# Binding an exposed strand edge on a Leuconostoc group-specific protein

This site on the group-specific protein from Leuconostoc poses a problem in both backbone and side-chain chemistry. The edge of a β-strand offers amides and carbonyls that need hydrogen-bond partners, while the flanking helices mix hydrophobic patches with acidic side chains. A binder has to pair with the strand and fit the surfaces on both sides of it.

Target sequence: MRTYNWTVNKKADSIKKLREIANDELQGVEQADFLVFIFPSGKGANIEFGIATALKKRIYILDVNNEIENFNLTSTFYFMDNVKSFKGNQDDFAKFIIDCETK

Starting design, a 78-residue minibinder: MEEEERRRPVRLSFDSDDDSRIYEVGGRLFRVEYSLTDNSVTFELISGGKEIRVVIFSLNRPIAVELIRRLLRAVAEQ

Co-folded model of the target and the binder:
Amino acid sequence: MRTYNWTVNKKADSIKKLREIANDELQGVEQADFLVFIFPSGKGANIEFGIATALKKRIYILDVNNEIENFNLTSTFYFMDNVKSFKGNQDDFAKFIIDCETK
Amino acid sequence: MEEEERRRPVRLSFDSDDDSRIYEVGGRLFRVEYSLTDNSVTFELISGGKEIRVVIFSLNRPIAVELIRRLLRAVAEQ
Repeated sequence: MRTYNWTVNKKADSIKKLREIANDELQGVEQADFLVFIFPSGKGANIEFGIATALKKRIYILDVNNEIENFNLTSTFYFMDNVKSFKGNQDDFAKFIIDCETK
Repeated sequence: MEEEERRRPVRLSFDSDDDSRIYEVGGRLFRVEYSLTDNSVTFELISGGKEIRVVIFSLNRPIAVELIRRLLRAVAEQ
């Protein structure tokens, strides 16, 4: 089994680079048909979650450790109307998403 | 002969920041394009021409990669 840690290779060494990265990320959210959020995630992803909600995007959360209702880890945005969270394995999660997107 | 490398089952990897490859899943061909800059993947069922762009936010790359494979399989089975 091959495992990688997802290392976001978006290192910035200048404010100009930070702006470029931010604009690229915003464009990605704007162009998405839907988004997937693997809980828990980082600061940037949570900001983009909020942007996606403002754009009325459908968001699917995989709650890997069943911790999304832990008030020390959660966010009020995870429970808004555009969001569907899922507890289970990745196969069932993929089927869940496709069922929702084909209805 | 010219399409031999493209017809082999290809394990999705994130060896570069951006890439576009054709993958075979469930007997169907998909064009999969990903961008680590955008945290995004798009795929198109080549026979149907539909493009789906998905953004995946994850600190866990193995989970994200496996989910992409599962999504492709689920679409191929429809």

All structures and binding effects described here are computed predictions, not laboratory measurements.

In the starting design, the binder's fourth strand, from Arg53 to Phe57, pairs with the target's backbone from Asp33 to Ile38. The binder's helix, from about Ile63 to Val75, lies against the target helix that carries Gln90, Ala94 and Ile98. Every mutation is in the binder, and each mutant is compared with the template, the best design up to that point.

## Phe57→Tyr

Bearing Phe57→Tyr, the binder is predicted to bind the target more strongly. At this fourth-strand position, either ring lies against target Leu35, Phe37, Ala45 and Glu48, and the backbone pairs with target Val36 and Ile38. Tyrosine adds a hydrogen bond to Glu48. Reaching that carboxylate without giving up aromatic packing probably explains the gain, although the pose also shifts. Tyr57 enters the template.

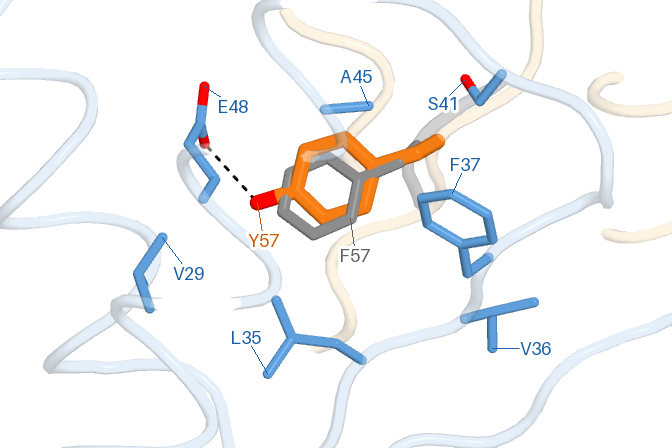
Phe57→Tyr, with the old side chain in gray, the new one in orange, and target residues including Leu35, Phe37, Ala45 and Glu48 in blue. These views use one predicted model apiece and draw its polar contacts as dashes; some don't hold up in repeat predictions, and the text doesn't count them.

## Ile56→Val

Ile56→Val is evaluated for its effect on binding, and the computed call is favorable. Both side chains touch target Val36, and both are β-branched, which suits a strand. Elsewhere, binder Leu67 gains contact with target Ile38. The shorter valine may leave room for the binder's helix to settle, but its own contacts do not explain the gain. Val56 is kept.

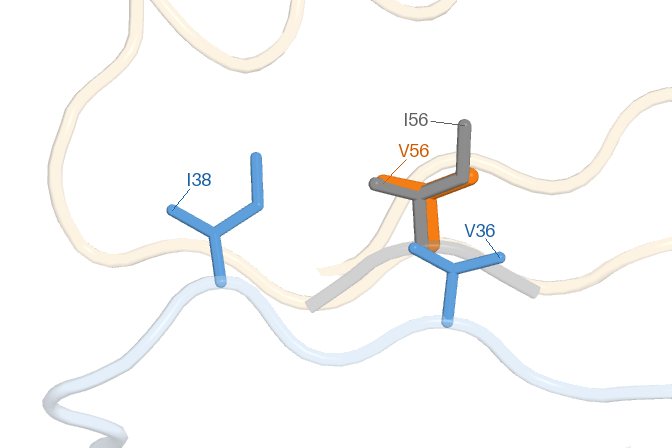
Ile56→Val beside target Val36 and Ile38.

## Val55→Ile and Glu66→Ser

For predicted binding, Val55→Ile with Glu66→Ser is beneficial. On the pairing strand, valine touches target Leu35, whereas the longer isoleucine reaches Gly28, Val29 and Ala32. On the binder's helix, glutamate only grazes target Gln90, whereas serine hydrogen-bonds to it. The added hydrophobic reach, the polar bond or both could be responsible. Both mutations are carried forward.

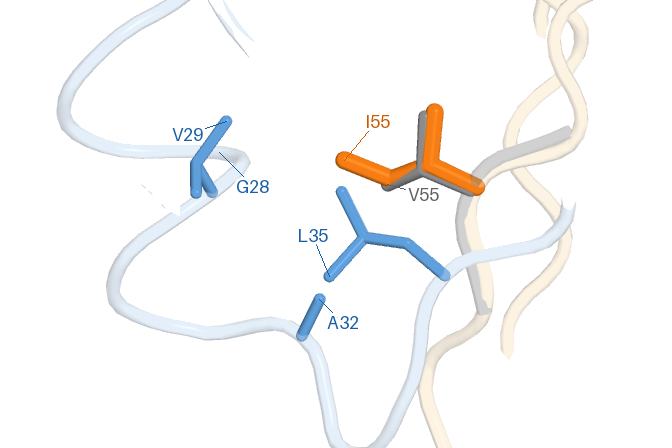
Val55→Ile with target Gly28, Val29, Ala32 and Leu35.

## Ile55→Trp and Ser58→Ile

Ile55→Trp and Ser58→Ile, when placed in the template, shift predicted binding sharply for the worse. Ile55 normally fits against target Gly28, Val29 and Ala32, and the loop residue Ser58 against target Ile38. The mutant cannot be placed reliably on the target, so its contacts are unknown. An indole may be too bulky to let the strands pair, but Ile58 could contribute as well. The template stands.

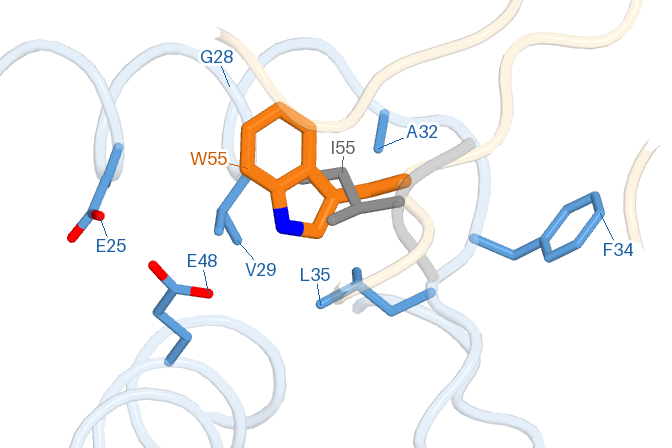
Ile55→Trp among target residues including Gly28, Val29, Ala32 and Leu35.

## Thr37→Arg

With the template as the baseline, Thr37→Arg greatly lowers predicted affinity. Threonine, on the binder's second strand, touches target Ile21 and hydrogen-bonds to Glu25. Arginine forms a salt bridge with Glu25 but leaves Ile21, and binder Asp38 loses touch with target Gly44. The charge pair apparently does not repay the cost of accommodating a long, flexible side chain. Thr37 stays.

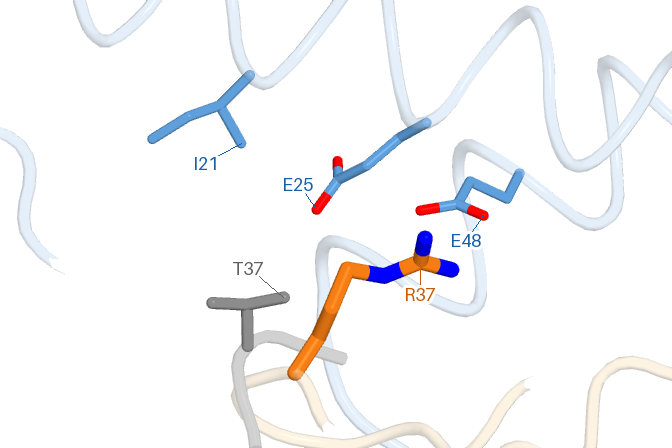
Thr37→Arg with target Ile21, Glu25 and Glu48.

## Asp38→Arg and Ala74→Val

When Asp38→Arg and Ala74→Val are introduced, modelled binding declines steeply. Binder Asp38 sits in a loop against target Glu25, Gly44 and Glu48, close to charges like its own. Arginine removes that repulsion but retains only the Glu25 contact. On the helix, either residue at 74 touches target Ile98. Packing also slips between binder Ile55 and target Val29, and between binder Ser66 and target Gln90, so added bulk at either site may disturb the wider fit. Neither mutation is kept.

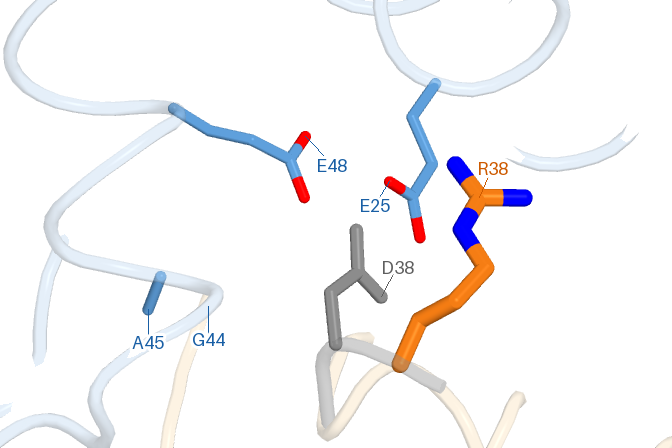
Asp38→Arg with target Glu25, Gly44, Ala45 and Glu48.

## Arg53→Gln and Val56→Asn

Bearing Arg53→Gln and Val56→Asn, the binder is expected to bind far less strongly. In the template, Arg53 lies along target Gln31 and Ala32 and pairs with the backbone of Asp33, while Val56 covers target Val36. No trustworthy arrangement emerges for the mutant. Asparagine is polar and a poor strand former, which makes it a plausible cause, but the loss of arginine may also matter. Both are discarded.

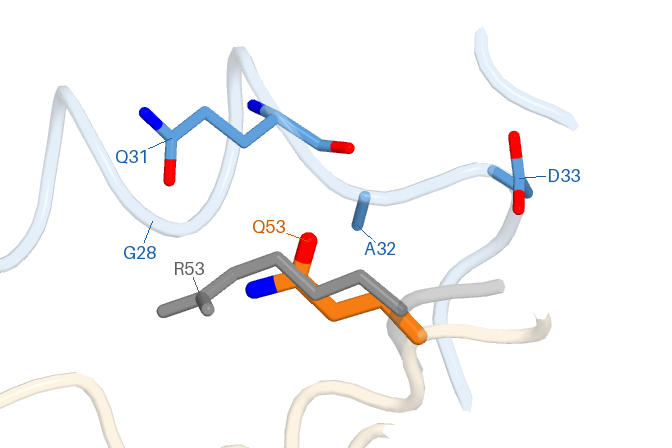
Arg53→Gln with target Gly28, Gln31, Ala32 and Asp33.

## Ile55→Val and Tyr57→Ala

Ile55→Val with Tyr57→Ala is evaluated for binding, and the predicted call is strongly unfavorable. The pose shifts, yet the strands remain paired. Ala57 still touches target Phe37 and Ala45 but loses Leu35 and Glu48, including the hydrogen bond. Val55 trades target Val29 for Leu35. Because earlier templates accommodate Val55, the missing ring is the likelier cause, though this pair cannot establish that. The template is unchanged.

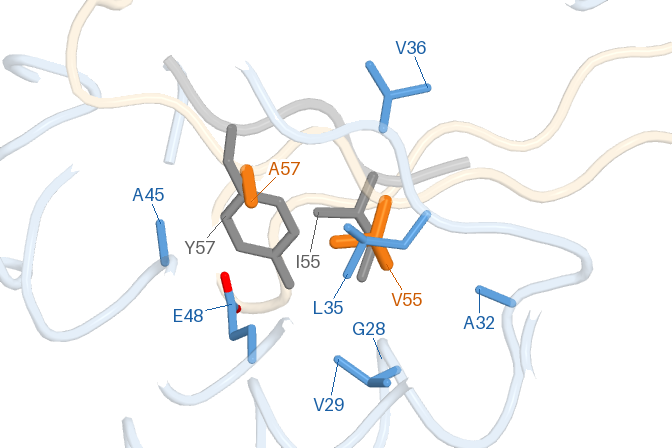
Tyr57→Ala and Ile55→Val with target residues including Val29, Leu35, Ala45 and Glu48.

## Ser66→Ala and Leu67→Asn

For computed binding, Ser66→Ala with Leu67→Asn is very harmful. Alanine cannot make serine's hydrogen bond to target Gln90. Leucine rests against target Ile38, Gln90, Phe93 and Ala94, whereas asparagine leaves Ala94 and only brushes the others. A polar amide is probably a poor match for this largely hydrophobic patch, but the two losses on the helix cannot be separated. Neither mutation goes forward.

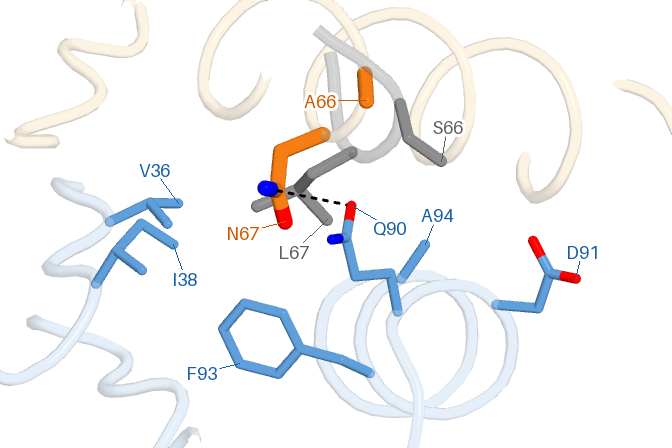
Leu67→Asn and Ser66→Ala with target residues including Ile38, Gln90, Phe93 and Ala94.

## Leu59→Glu

Leu59→Glu, when placed in the template, leaves predicted binding about where it was. This residue lies in the loop after the pairing strand, and its contact moves from target Ser41 to Gly42. Tolerance of both a hydrocarbon and a carboxylate suggests a partly exposed position at the rim. The template keeps Leu59.

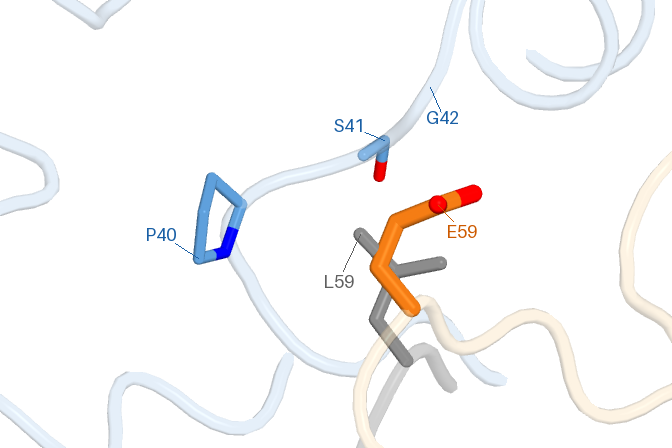
Leu59→Glu beside target Pro40, Ser41 and Gly42.

## Ile55→Thr and Tyr57→Ile

Relative to the template, Ile55→Thr with Tyr57→Ile lowers predicted affinity by a wide margin. Thr55 gives up the packing against target Gly28, Val29 and Ala32, and its backbone bonds to Phe34 instead of Val36. Ile57 touches target Leu35 and Glu48 but loses the Glu48 hydrogen bond and the backbone pairing with Val36 and Ile38. The pose shifts too. Both new residues favor strands, so strand propensity alone seems insufficient to hold this edge in place. Both are dropped.

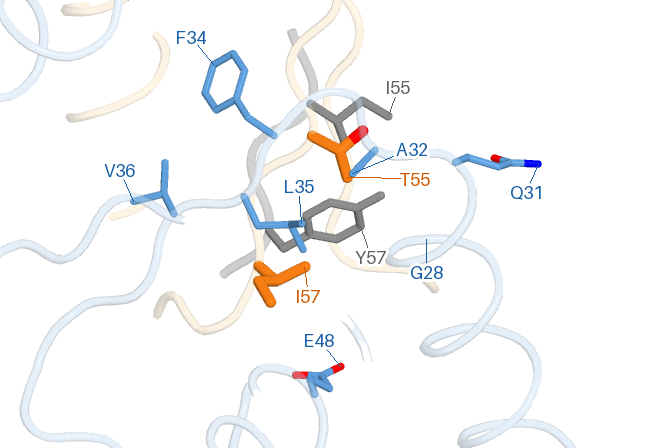
Tyr57→Ile and Ile55→Thr, with the old binder laid onto the new pose, near target residues including Ala32, Phe34, Leu35 and Glu48.

## Ser35→Arg

When Ser35→Arg is introduced, modelled binding holds roughly steady. Serine, on the second strand, scarcely reaches target Glu25. Arginine lies against it without forming a salt bridge, which suggests a peripheral contact of little value. Ser35 remains.

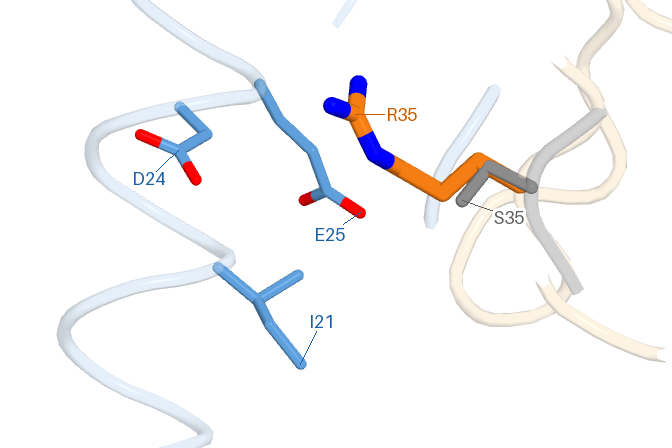
Ser35→Arg with target Ile21, Asp24 and Glu25.

## Asp38→Val and Leu71→Phe

Bearing Asp38→Val and Leu71→Phe, the binder is predicted to bind much less strongly. Val38 keeps contact with target Glu25 but loses Gly44 and Glu48, and neighboring binder Thr37 lets go of target Ile21 and its bond to Glu25. On the helix, Phe71 retains target Ile97 and Ile98 but exchanges Ala94 for Phe34. The altered loop, a ring too large for the space between the helices, or both may be responsible. Neither is adopted.

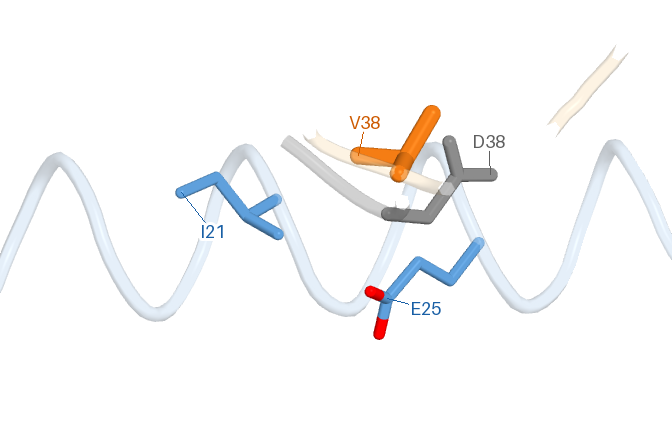
Asp38→Val, with the old binder laid onto the new pose, near target Ile21 and Glu25.

## Ser35→Tyr and Asp38→His

Ser35→Tyr with Asp38→His is evaluated for binding, and the computed call is unfavorable. Tyr35 finds no lasting contact. His38 hydrogen-bonds to target Glu25 and touches Glu48 but misses Gly44, as arginine and valine do. Aspartate may suit the loop's shape despite its charge, although each of these replacements comes with a second mutation. The template stays as it is.

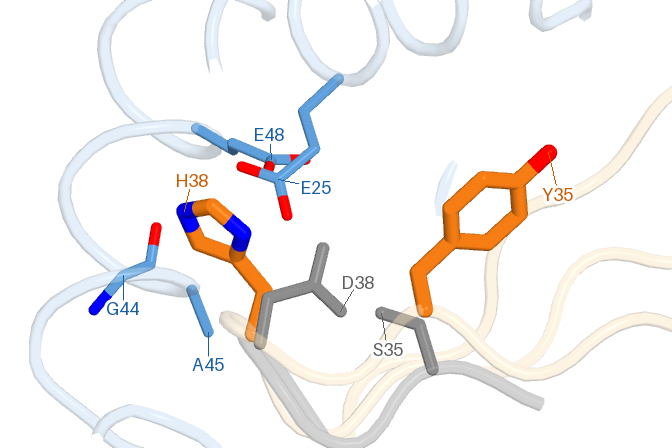
Asp38→His and Ser35→Tyr with target Glu25, Gly44, Ala45 and Glu48.

## Tyr57→Ala

For predicted binding, Tyr57→Ala alone is very harmful. Backbone pairing with target Val36 and Ile38 survives, but the packing against Leu35 and Glu48 and the hydrogen bond to Glu48 disappear. Binder Thr37 and Asp38 lose contacts as well. Removing the ring is therefore enough for a large loss without Ile55→Val, probably because tyrosine anchors this side of the interface. Tyr57 is retained.

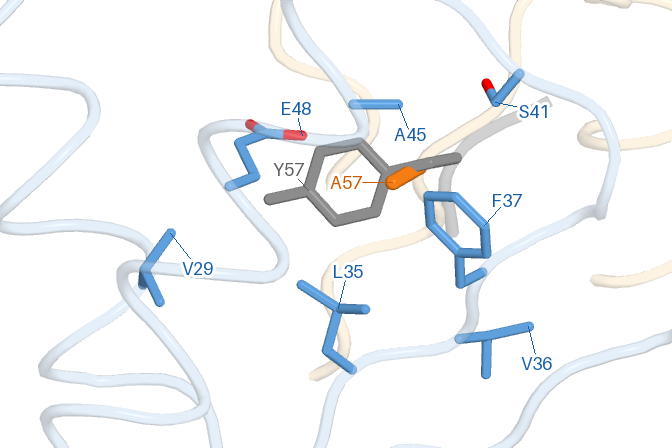
Tyr57→Ala with target residues including Leu35, Phe37, Ala45 and Glu48.

## Ser47→Ile and Leu67→Met

Ser47→Ile and Leu67→Met, when placed in the template, shift predicted binding favorably. Ser47, on the third strand, has no stable contact, whereas isoleucine reaches target Phe34 and Ile98. Met67 keeps target Gln90, Phe93 and Ala94 and gives up Ile38. As the pose shifts, binder Ile52 meets target Phe34, binder Arg53 hydrogen-bonds to target Gln31, and binder Leu59 reaches target Pro40. Binder Thr37 and Asp38 lose contacts around target Ile21 and Glu25. Broader hydrophobic coverage plausibly outweighs those losses, though neither mutation can be credited alone. Both are kept.

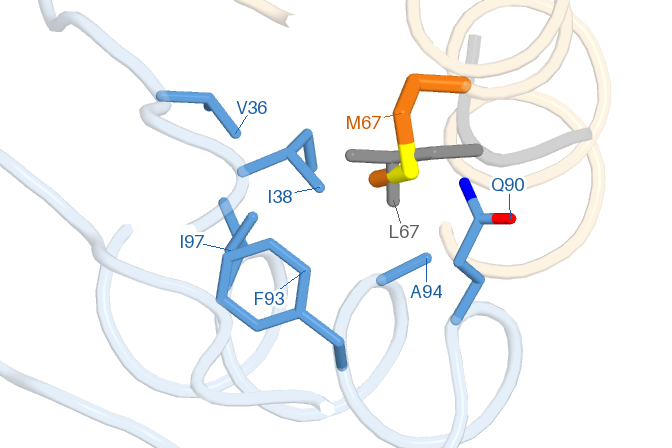
Leu67→Met with target residues including Ile38, Gln90, Phe93 and Ala94.

## The design with its accumulated mutations

The best design overall carries Ser47→Ile, Val55→Ile, Ile56→Val, Phe57→Tyr, Glu66→Ser and Leu67→Met. Its predicted binding is far better than that of the starting design, and its interface is modelled with confidence.

Final sequence: MEEEERRRPVRLSFDSDDDSRIYEVGGRLFRVEYSLTDNSVTFELIIGGKEIRVIVYSLNRPIAVSMIRRLLRAVAEQ

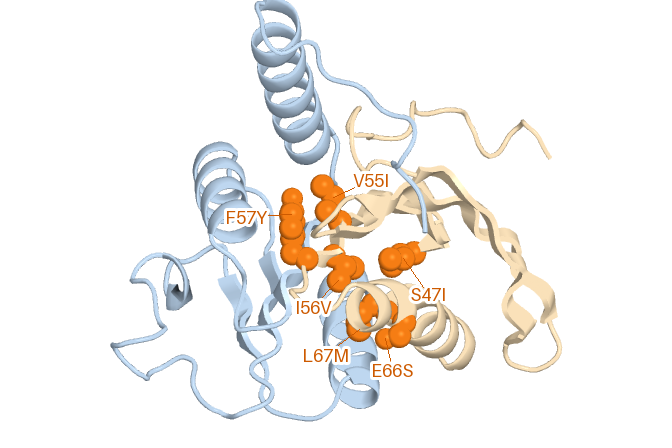
The whole final complex, with the target in pale blue, the binder in pale orange, and side chains that differ from the start as orange spheres.

## What this target wants from a binder

The predictions favor a strand, binder residues 53 to 57, paired with the target's backbone from Asp33 to Ile38. The clearest side-chain preferences are tyrosine at 57, which combines ring packing with a hydrogen bond to target Glu48, and valine over isoleucine at 56. Evidence from double mutants points to a medium-sized aliphatic residue such as isoleucine at 55.

Beside the strand, the favored design covers target Phe34, Phe93, Ala94, Ile97 and Ile98 with nonpolar side chains, chiefly binder Ile47, Met67, Leu71, Ala74 and Val75. Polar partners line the rim, where binder Ser66 hydrogen-bonds to target Gln90. Binder Arg7, Asp19 and Arg70 form salt bridges with target Asp33, Arg2 and Asp91, respectively, though their value is untested. Binder positions 35 and 59 each tolerate the charged residue tried there.

The predictions argue against removing the ring at binder position 57 or placing arginine at 37. With less certainty, because the mutations come in pairs, they disfavor large aromatics at 55 and 71, polar residues at 55, 56 and 67, and replacing Asp38 merely to relieve its charge. They favor preserving strand pairing and close hydrophobic fit over adding positive charge near target Glu25.